A phenylalanine on a beta strand of Elongin-B sits at the heart of this binding site, with a greasy stretch of helix and a proline-bearing loop nearby. The binder is an antibody Fv. All structures and binding outcomes here are computed, and none has been measured.

Target: NTSQDVFLMIRRHKTTIFTDAKESSTVYELKRIVEGILKRPPEEQRLYKDDQLLEDTKTLGDCGFTSQTARPQAPATVGLALRTA

Starting design: VH: EVQLVQSGAEVKKPGESLNISCKASGYDFTDDDIAWVRQLPGKGLEWMGIIDPDDSETRYSPSFQGQVTISADKSISTAYLQWRSLKASDSAVYYCARSEGIFSDKLLWGRGTLVTVSS VL: QSVLTQPPSVSGAPGQRVTISCAGSSSNRGYIFGQYWYQQLPGTAPKLLIYGFNQPASGVPDRFSGSKSGTSASLAITGLQAEDEADYYCQSLLISGSPHKVFGTGTKVTVL

Structure prediction before any mutation:
């Protein structure tokens, strides 16, 4: 619908993934995008904003990623950690 | 100073093997990936594949899987692109490139290695 | 097997704006993440212009800008100058099958 886009860079070690998503997308949905790239399921992923662990059911907007703060010129950083299987 | 020095131009015949190199200096070779890109005469850029020199994990574009071998020797900060048996269609310029990730101003391409395969 | 289509050429007079499109195929199962734009002057190695969505590489003038929506991206050059005459390539990540990077088909920019 009319949800705004947010532009993200997801970072782990020397891996950087640029992706855009809707502000209304959930953290879990973002983990599914990461799964498509890294082939690691969401349950093995932890996503962070500024050292805060993000809850799967929160929207990216609820986590503070907005079209004002996550822009194409300055994408917002999402930290990624992977659990050992 | 960060540099990628590629081996010199090669003139080969079909069926011959070839190993061209890309020596990195000015940074920790194991911190970044090395990608290889082909450019056929008068044509565009083709991503061939990439290697993480730290663990030699290698990923190929589907068009190049099984056609070439990408490798690295971290003790001498060098990545390689190898053919077992060259074809005339392999005549191209081959670039290596440091893939520091998409945040860095230090994306760096080598100058290219011209490979000519002719009878 | 390139999946990023660019127009073969675009042209403009000095001072004008040109736009280069870069579009992913609708038949692909994967999706494309991020966009790089490269400039290649004749006889030289490519040079990074734009990374991510619209982040300029060091030393790149602000008259170069990128944009992305879905599987489509574009590069805009405003204030076109003679030195901008070159080949331009987009690049992105394709995750259909094994993830890998793909260059666009390339666009020659001619300054009239």
């Amino acid at each position: 619908n009319t949800s705004q886009d947010v532009f993200l860079m997801i970072r782990r070690h020397k891996t950087t993934i640029f992706t855009d998503a809707k502000e209304s997308s959930t953290v879990y949905e973002l983990k599914r995008i990461v799964e498509g790239i890294l082939k690691r399921p969401p349950e093995e992923q932890r996503l962070y904003k500024d050292d805060q662990l993000l809850e799967d059911t929160k929207t990216l907007g609820d986590c503070g990623f907005t079209s004002q703060t996550a822009r194409p010129q300055a994408p917002a950083t999402v930290g990624l950690a992977l659990r050992t299987a | 100073e960060v540099q990628l020095v590629q081996s010199g131009a090669e003139v080969k015949k079909p069926g011959e093997s070839l190993n061209i190199s890309c020596k990195a200096s000015g940074y920790d070779f194991t911190d970044d990936d090395i990608a290889w890109v082909r450019q056929l005469p008068g044509k565009g850029l083709e991503w061939m594949g990439i290697i993480d020199p730290d663990d030699s994990e290698t990923r190929y574009s589907p068009s190049f899987q099984g056609q070439v071998t990408i490798s690295a020797d971290k003790s001498i900060s060098t990545a390689y692109l190898q053919w077992r048996s060259l074809k005339a269609s392999d005549s191209a310029v081959y670039y290596c490139a440091r893939s520091e990730g998409i945040f860095s101003d230090k994306l760096l391409w080598g100058r290219g290695t011209l490979v000519t395969v002719s009878s | 097997q390139s999946v990023l289509t660019q127009p073969p050429s675009v042209s403009g007079a000095p001072g004008q704006r040109v736009t280069i499109s870069c579009a992913g195929s609708s038949s692909n199962r994967g999706y494309i993440f991020g966009q790089y734009w490269y400039q290649q002057l004749p006889g030289t190695a490519p040079k990074l212009l734009i990374y991510g969505f619209n982040q300029p590489a060091s030393g790149v003038p602000d008259r170069f800008s990128g944009s992305k929506s879905g599987t489509s991206a574009s590069l805009a050059i405003t204030g076109l100058q003679a030195e901008d005459e070159a080949d331009y390539y987009c690049q992105s990540l394709l995750i259909s099958g094994s993830p890998h990077k793909v260059f666009g088909t390339g666009t020659k920019v001619t300054v009239l």

Binder residues carry H: or L: for the heavy or light chain, and target residues have no prefix. Numbering is sequential along each chain.

That phenylalanine is F18. Initially, L:G34 forms a backbone hydrogen bond with it, L:F53 lies against it, and L:F33 and L:I95 cover the helix. Each mutant is built on the incumbent, the best design so far, and its substitutions carry forward only if it wins.

The first mutant changes F to I at position H:103 and I to F at position L:95. The old phenylalanine grazes T16 and F18, while the isoleucine rests on G36 and I37. Predicted affinity falls sharply. No reliable pose emerges; a ring may be too bulky against the helix, though either substitution could be responsible.

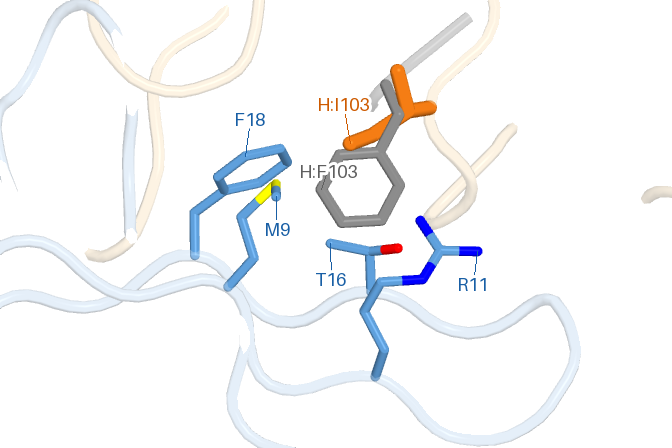
F to I at H:103 near M9, R11, T16 and F18, with the old side chain gray, the new one orange and the target blue. In every panel, a dashed line is a polar contact in that particular model; the text counts only contacts that most of the models share.

Next come I to F at position H:102, which has no lasting contact, and L to E at position L:93, which brushes I37. Computed binding goes down. The placement is uncertain, but a charge beside hydrophobic I37 is a plausible cost.

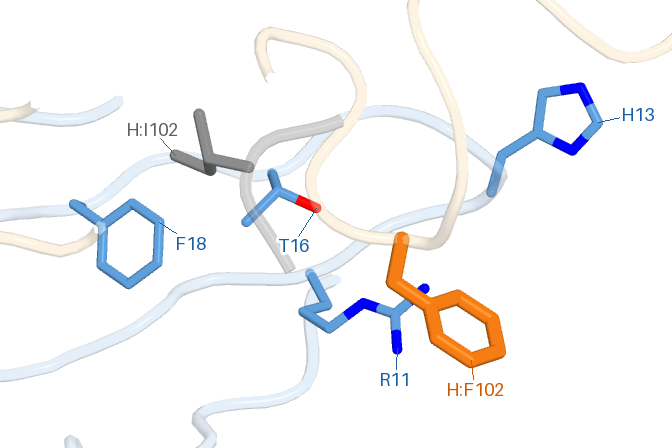
I to F at H:102, overlaid on the incumbent's pose near R11, H13, T16 and F18.

Three light-chain substitutions follow: G to L at position L:52, G to N at L:97 and P to T at L:99. The originals skim F18, K39 and I37, respectively. This mutant comes out far behind in the prediction, without a settled pose. Replacing glycines and a proline may reshape the loops.

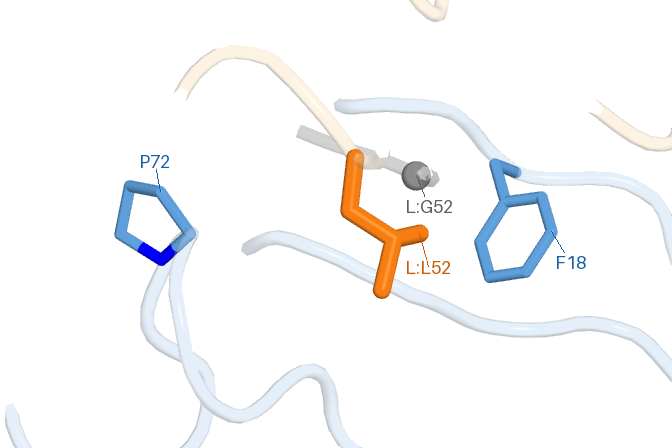
G to L at L:52, beside F18 and P72.

Another mutant combines F to V at position H:103, F to L at L:33 and P to L at L:99. L:F33 presses on T19, I33 and I37, whereas the other two make only glancing contact. By the model, it is less likely to bind. With no dependable structure, the cause stays open.

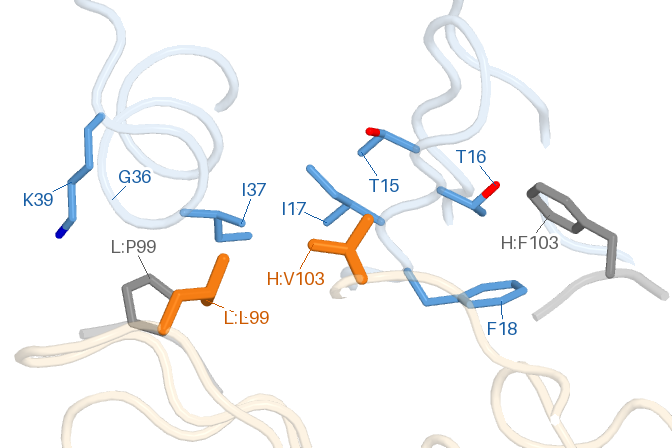
F to V at H:103 and P to L at L:99, overlaid on the incumbent's pose near T16, F18, I37 and K39.

In CDR-L2, F to K at position L:53 joins N to Y at L:54 and Q to V at L:55. The old ring spans F7, F18, T19, D20, P72 and P75; L:N54 bonds to the P72 backbone, and L:Q55 meets Q73 and P75. Computed binding drops steeply, and no clear pose remains. Lysine probably replaces that broad aromatic surface poorly, although its effect is not isolated.

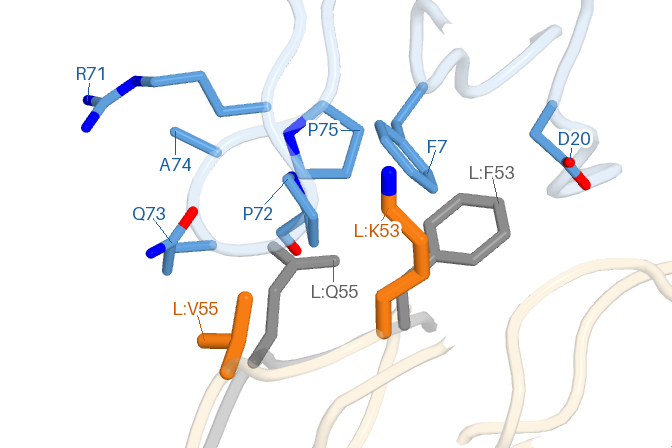
F to K at L:53 and Q to V at L:55, overlaid on the incumbent's pose near F7, D20, P72, Q73 and P75.

I to Y at position H:102 comes with G to L at L:52 and P to M at L:99. The isoleucine lacks a regular partner, while the others brush F18 and I37. Predicted affinity falls a long way, and the model cannot place the antibody reliably. Both mutants with L:L52 fare badly, suggesting little room near F18, but both also lose L:P99.

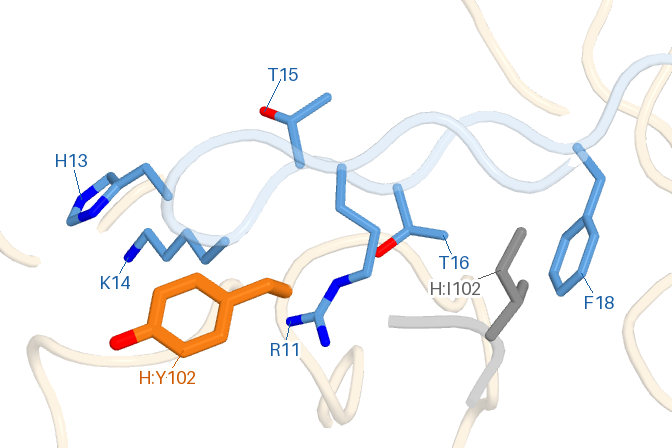
I to Y at H:102, overlaid on the incumbent's pose near R11, H13, T16 and F18.

The next pair is D to T at position H:31, which grazes K14, and Y to F at position L:31, which has no stable contact. It comes out behind in the prediction. The pose is unresolved, so weaker attraction to the positive K14 is only a guess.

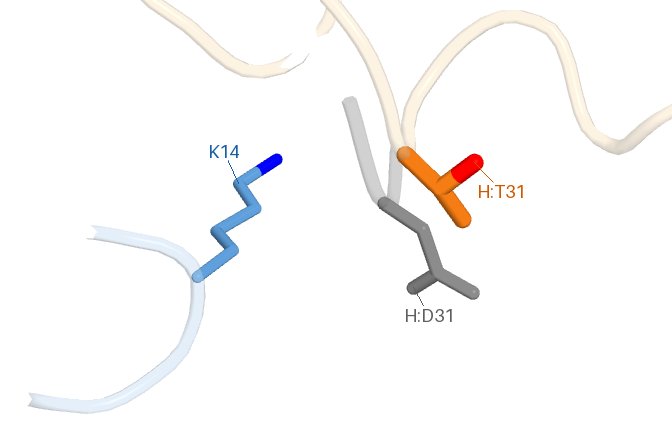
D to T at H:31, near K14.

D to Y at position H:32 and P to W at position L:99 introduce two rings. The aspartate has no consistent partner, and the proline lightly touches I37. The model finds this mutant much less likely to bind and offers no trustworthy pose. Tryptophan might crowd the helix or distort CDR-L3.

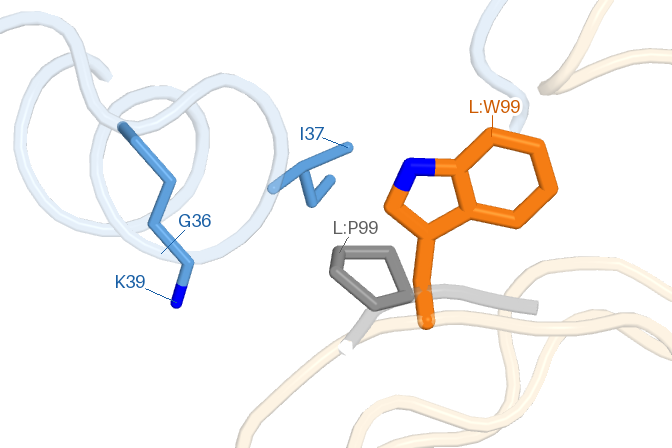
P to W at L:99, beside G36, I37 and K39.

T to L at position H:30 and G to A at position L:34 alter residues whose backbones bond to K14 and F18, respectively. Computed binding is essentially unchanged, and the incumbent stays. The K14 bond survives, as a main-chain bond can. The F18 bond disappears, along with L:F33's contact with I33 and L:I95's with G36; the contacts don't explain why this costs so little.

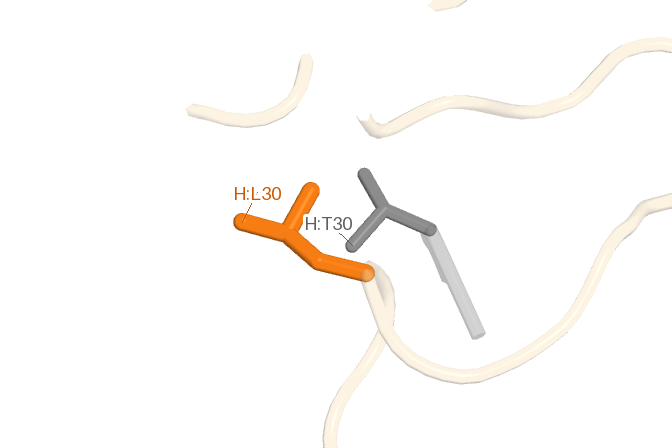
T to L at H:30, with no target residue close enough to draw.

Now I to P at position H:102 is paired with Y to R at position L:31. Neither original holds a steady contact. Predicted affinity rises, making this the incumbent. The new residues don't engage the target either, while L:K68 takes over packing against D20 from L:F53. An indirect effect seems likely, perhaps proline stiffening CDR-H3.

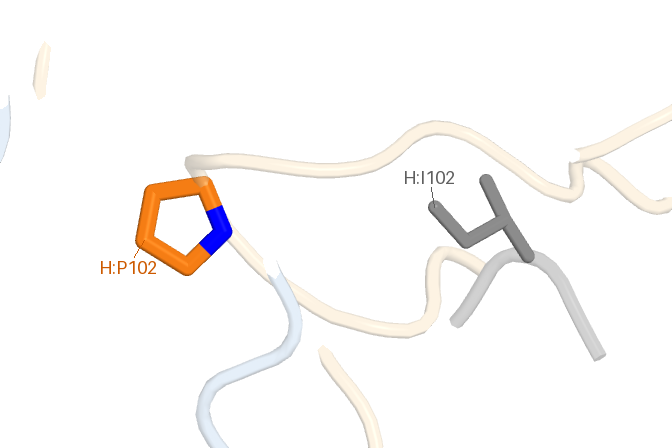
I to P at H:102, with the old binder overlaid on the new pose and no target residue close enough to draw.

On this background come T to S at position H:30, now without a steady contact, and F to I at position L:33, now resting on I33 alone. The mutant lands far behind in the prediction. No convincing pose forms; isoleucine's branch near the backbone may fit poorly against the helix.

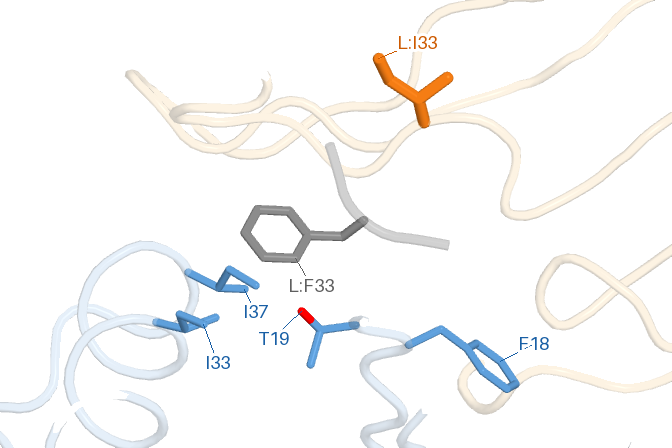
F to I at L:33, overlaid on the incumbent's pose near F18, T19, I33 and I37.

F to L at position H:103 accompanies G to P at L:34 and N to M at L:54. In the incumbent, the phenylalanine lies on T15, the glycine has no stable contact, and the asparagine skims P72 and Q73. Computed binding goes down sharply. H:L103 meets M9, L:M54 settles on P72 and Q73, and L:R31 forms a salt bridge with D20, but L:F33 leaves I33. Proline lacks a backbone NH and may prevent pairing with the F18 strand.

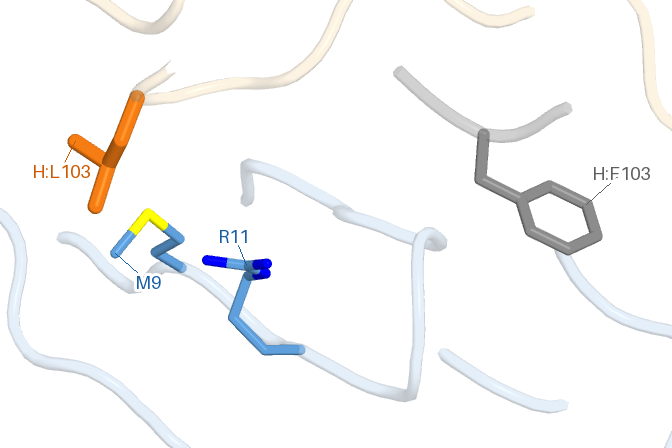
F to L at H:103 near M9 and R11, with the old binder overlaid on the new pose.

Another combination is D to E at position H:52, F to W at L:33 and Y to H at L:36. Only the phenylalanine has a regular partner, I33. Predicted affinity falls steeply. Without a credible pose, the contacts cannot say why.

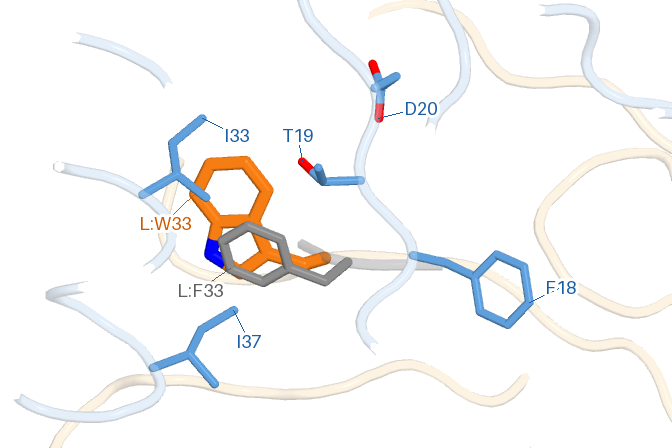
F to W at L:33, overlaid on the incumbent's pose near T19, I33 and I37.

Then come F to L at position L:33, F to Y at L:53 and N to A at L:54. L:F33 touches I33, L:F53 covers F7, F18, T19, P72 and P75, and L:N54 grazes P72 and Q73. This mutant comes out ahead in the prediction and becomes the incumbent. L:Y53 keeps most of the ring's contacts and hydrogen-bonds to D20's side chain and backbone. L:A54 bonds to the P72 backbone, and L:L33 sits on T19 and I37. The added hydroxyl is an appealing explanation, but the three substitutions share the credit.

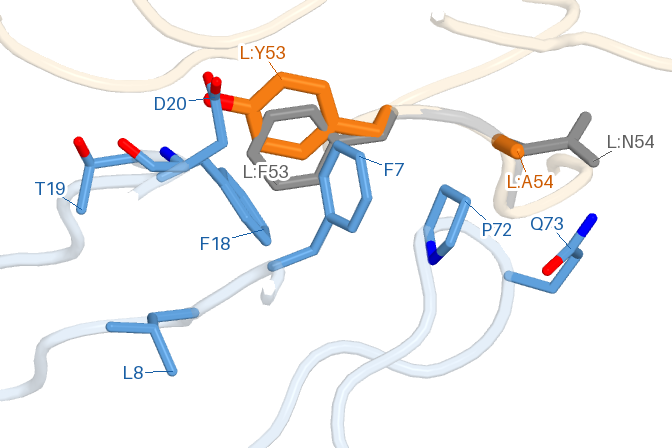
F to Y at L:53 and N to A at L:54, among F7, F18, D20, P72 and Q73.

D to E at position H:31 lengthens a residue brushing K14, while L to W at position L:33 enlarges one lying on T19 and I37. By the model, binding becomes less likely. H:E31 still only brushes K14, the tryptophan adds I33, and L:P99 reaches K39. These gains don't explain the loss, though the large ring may introduce strain.

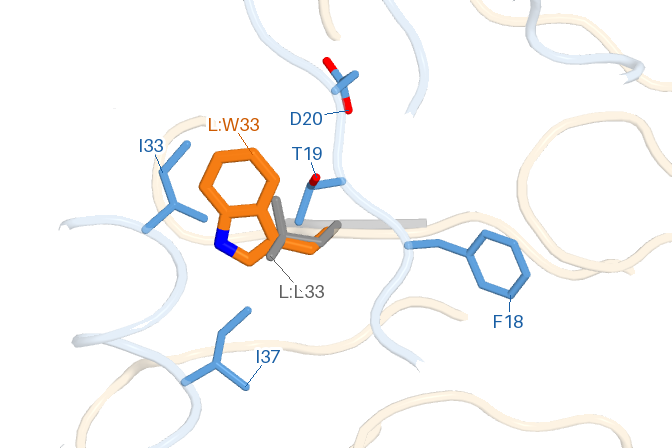
L to W at L:33, beside T19, I33 and I37.

Two acids enter with S to E at position H:104 and G to D at position L:97. The serine bonds to T16's backbone and touches T16 and F18; the glycine skims K39. Computed binding goes up, and both substitutions are kept. H:E104 hydrogen-bonds to T16 and lies against it. L:D97 remains peripheral, but L:S96 and L:P99 engage K39 and L:I95 gains G36, while H:F103 leaves I17. Negative charge may suit a site bordered by K14 and K39.

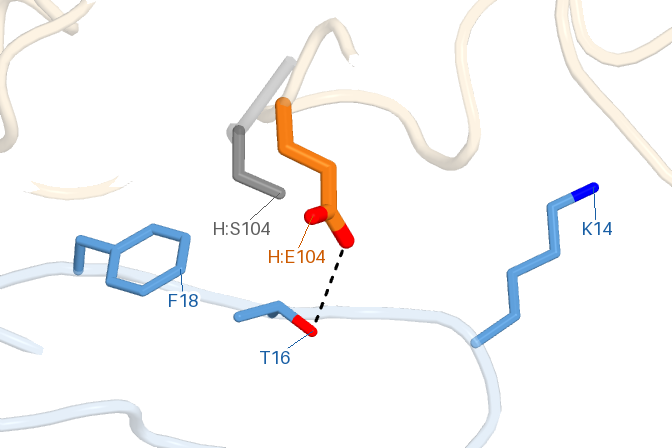
S to E at H:104, near K14, T16 and F18.

L to Q at position L:33 is tried with I to V at position L:95. The leucine covers T19, I33 and I37, and the isoleucine G36 and I37. Predicted affinity falls. Valine keeps both partners, while glutamine hydrogen-bonds to T19 and the D20 backbone but leaves the helix. Those bonds may not repay the lost hydrophobic burial.

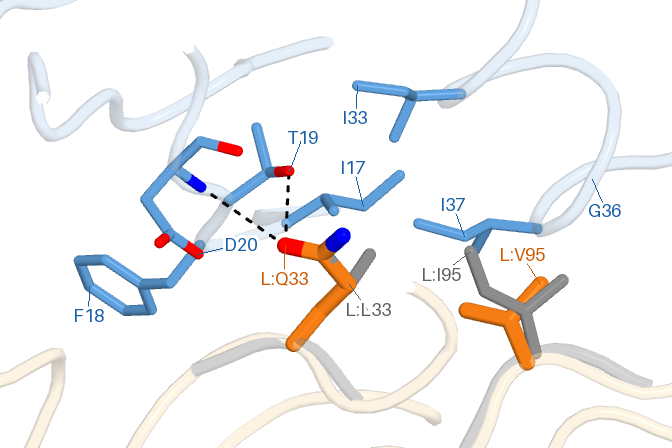
L to Q at L:33 and I to V at L:95, near T19, D20, I33, G36 and I37.

The best design overall carries H:P102, H:E104, L:R31, L:L33, L:Y53, L:A54 and L:D97. It comes out far ahead of the start in the prediction, with a confidently modelled interface.

Final design: VH: EVQLVQSGAEVKKPGESLNISCKASGYDFTDDDIAWVRQLPGKGLEWMGIIDPDDSETRYSPSFQGQVTISADKSISTAYLQWRSLKASDSAVYYCARSEGPFEDKLLWGRGTLVTVSS VL: QSVLTQPPSVSGAPGQRVTISCAGSSSNRGRILGQYWYQQLPGTAPKLLIYGYAQPASGVPDRFSGSKSGTSASLAITGLQAEDEADYYCQSLLISDSPHKVFGTGTKVTVL

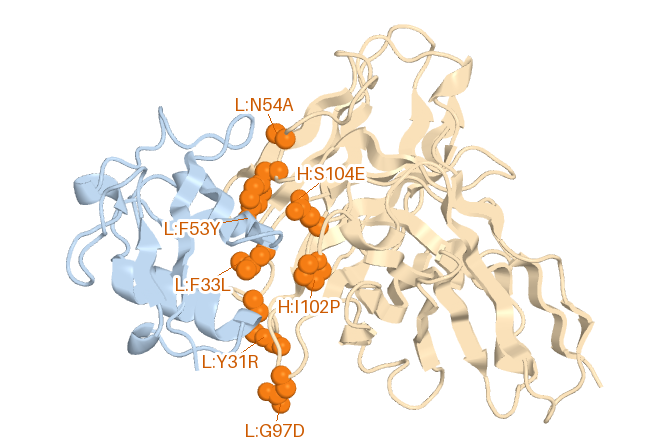
The final complex, with the target pale blue, the binder pale orange and side chains that differ from the start as orange spheres.

The predictions favor an aromatic ring at L:53 over F7, F18 and P72, with a hydroxyl for D20. Small residues at L:34 and L:54 accompany backbone bonds to F18 and P72. Around I37, the favored surface is hydrophobic, supplied by L:L33, L:L93, L:I95, L:P99 and H:F103. Polar partners complete the site: H:D33 and H:D52 for K14, H:E104 for T16, L:K68 for D20 and the L:S96 backbone for K39.

Because every substitution is tested in company, the cautions are tentative. The predictions argue against tryptophan, isoleucine or glutamine at L:33, proline at L:34, leucine at L:52 and lysine at L:53, and against replacing H:F103, L:I95 or L:P99.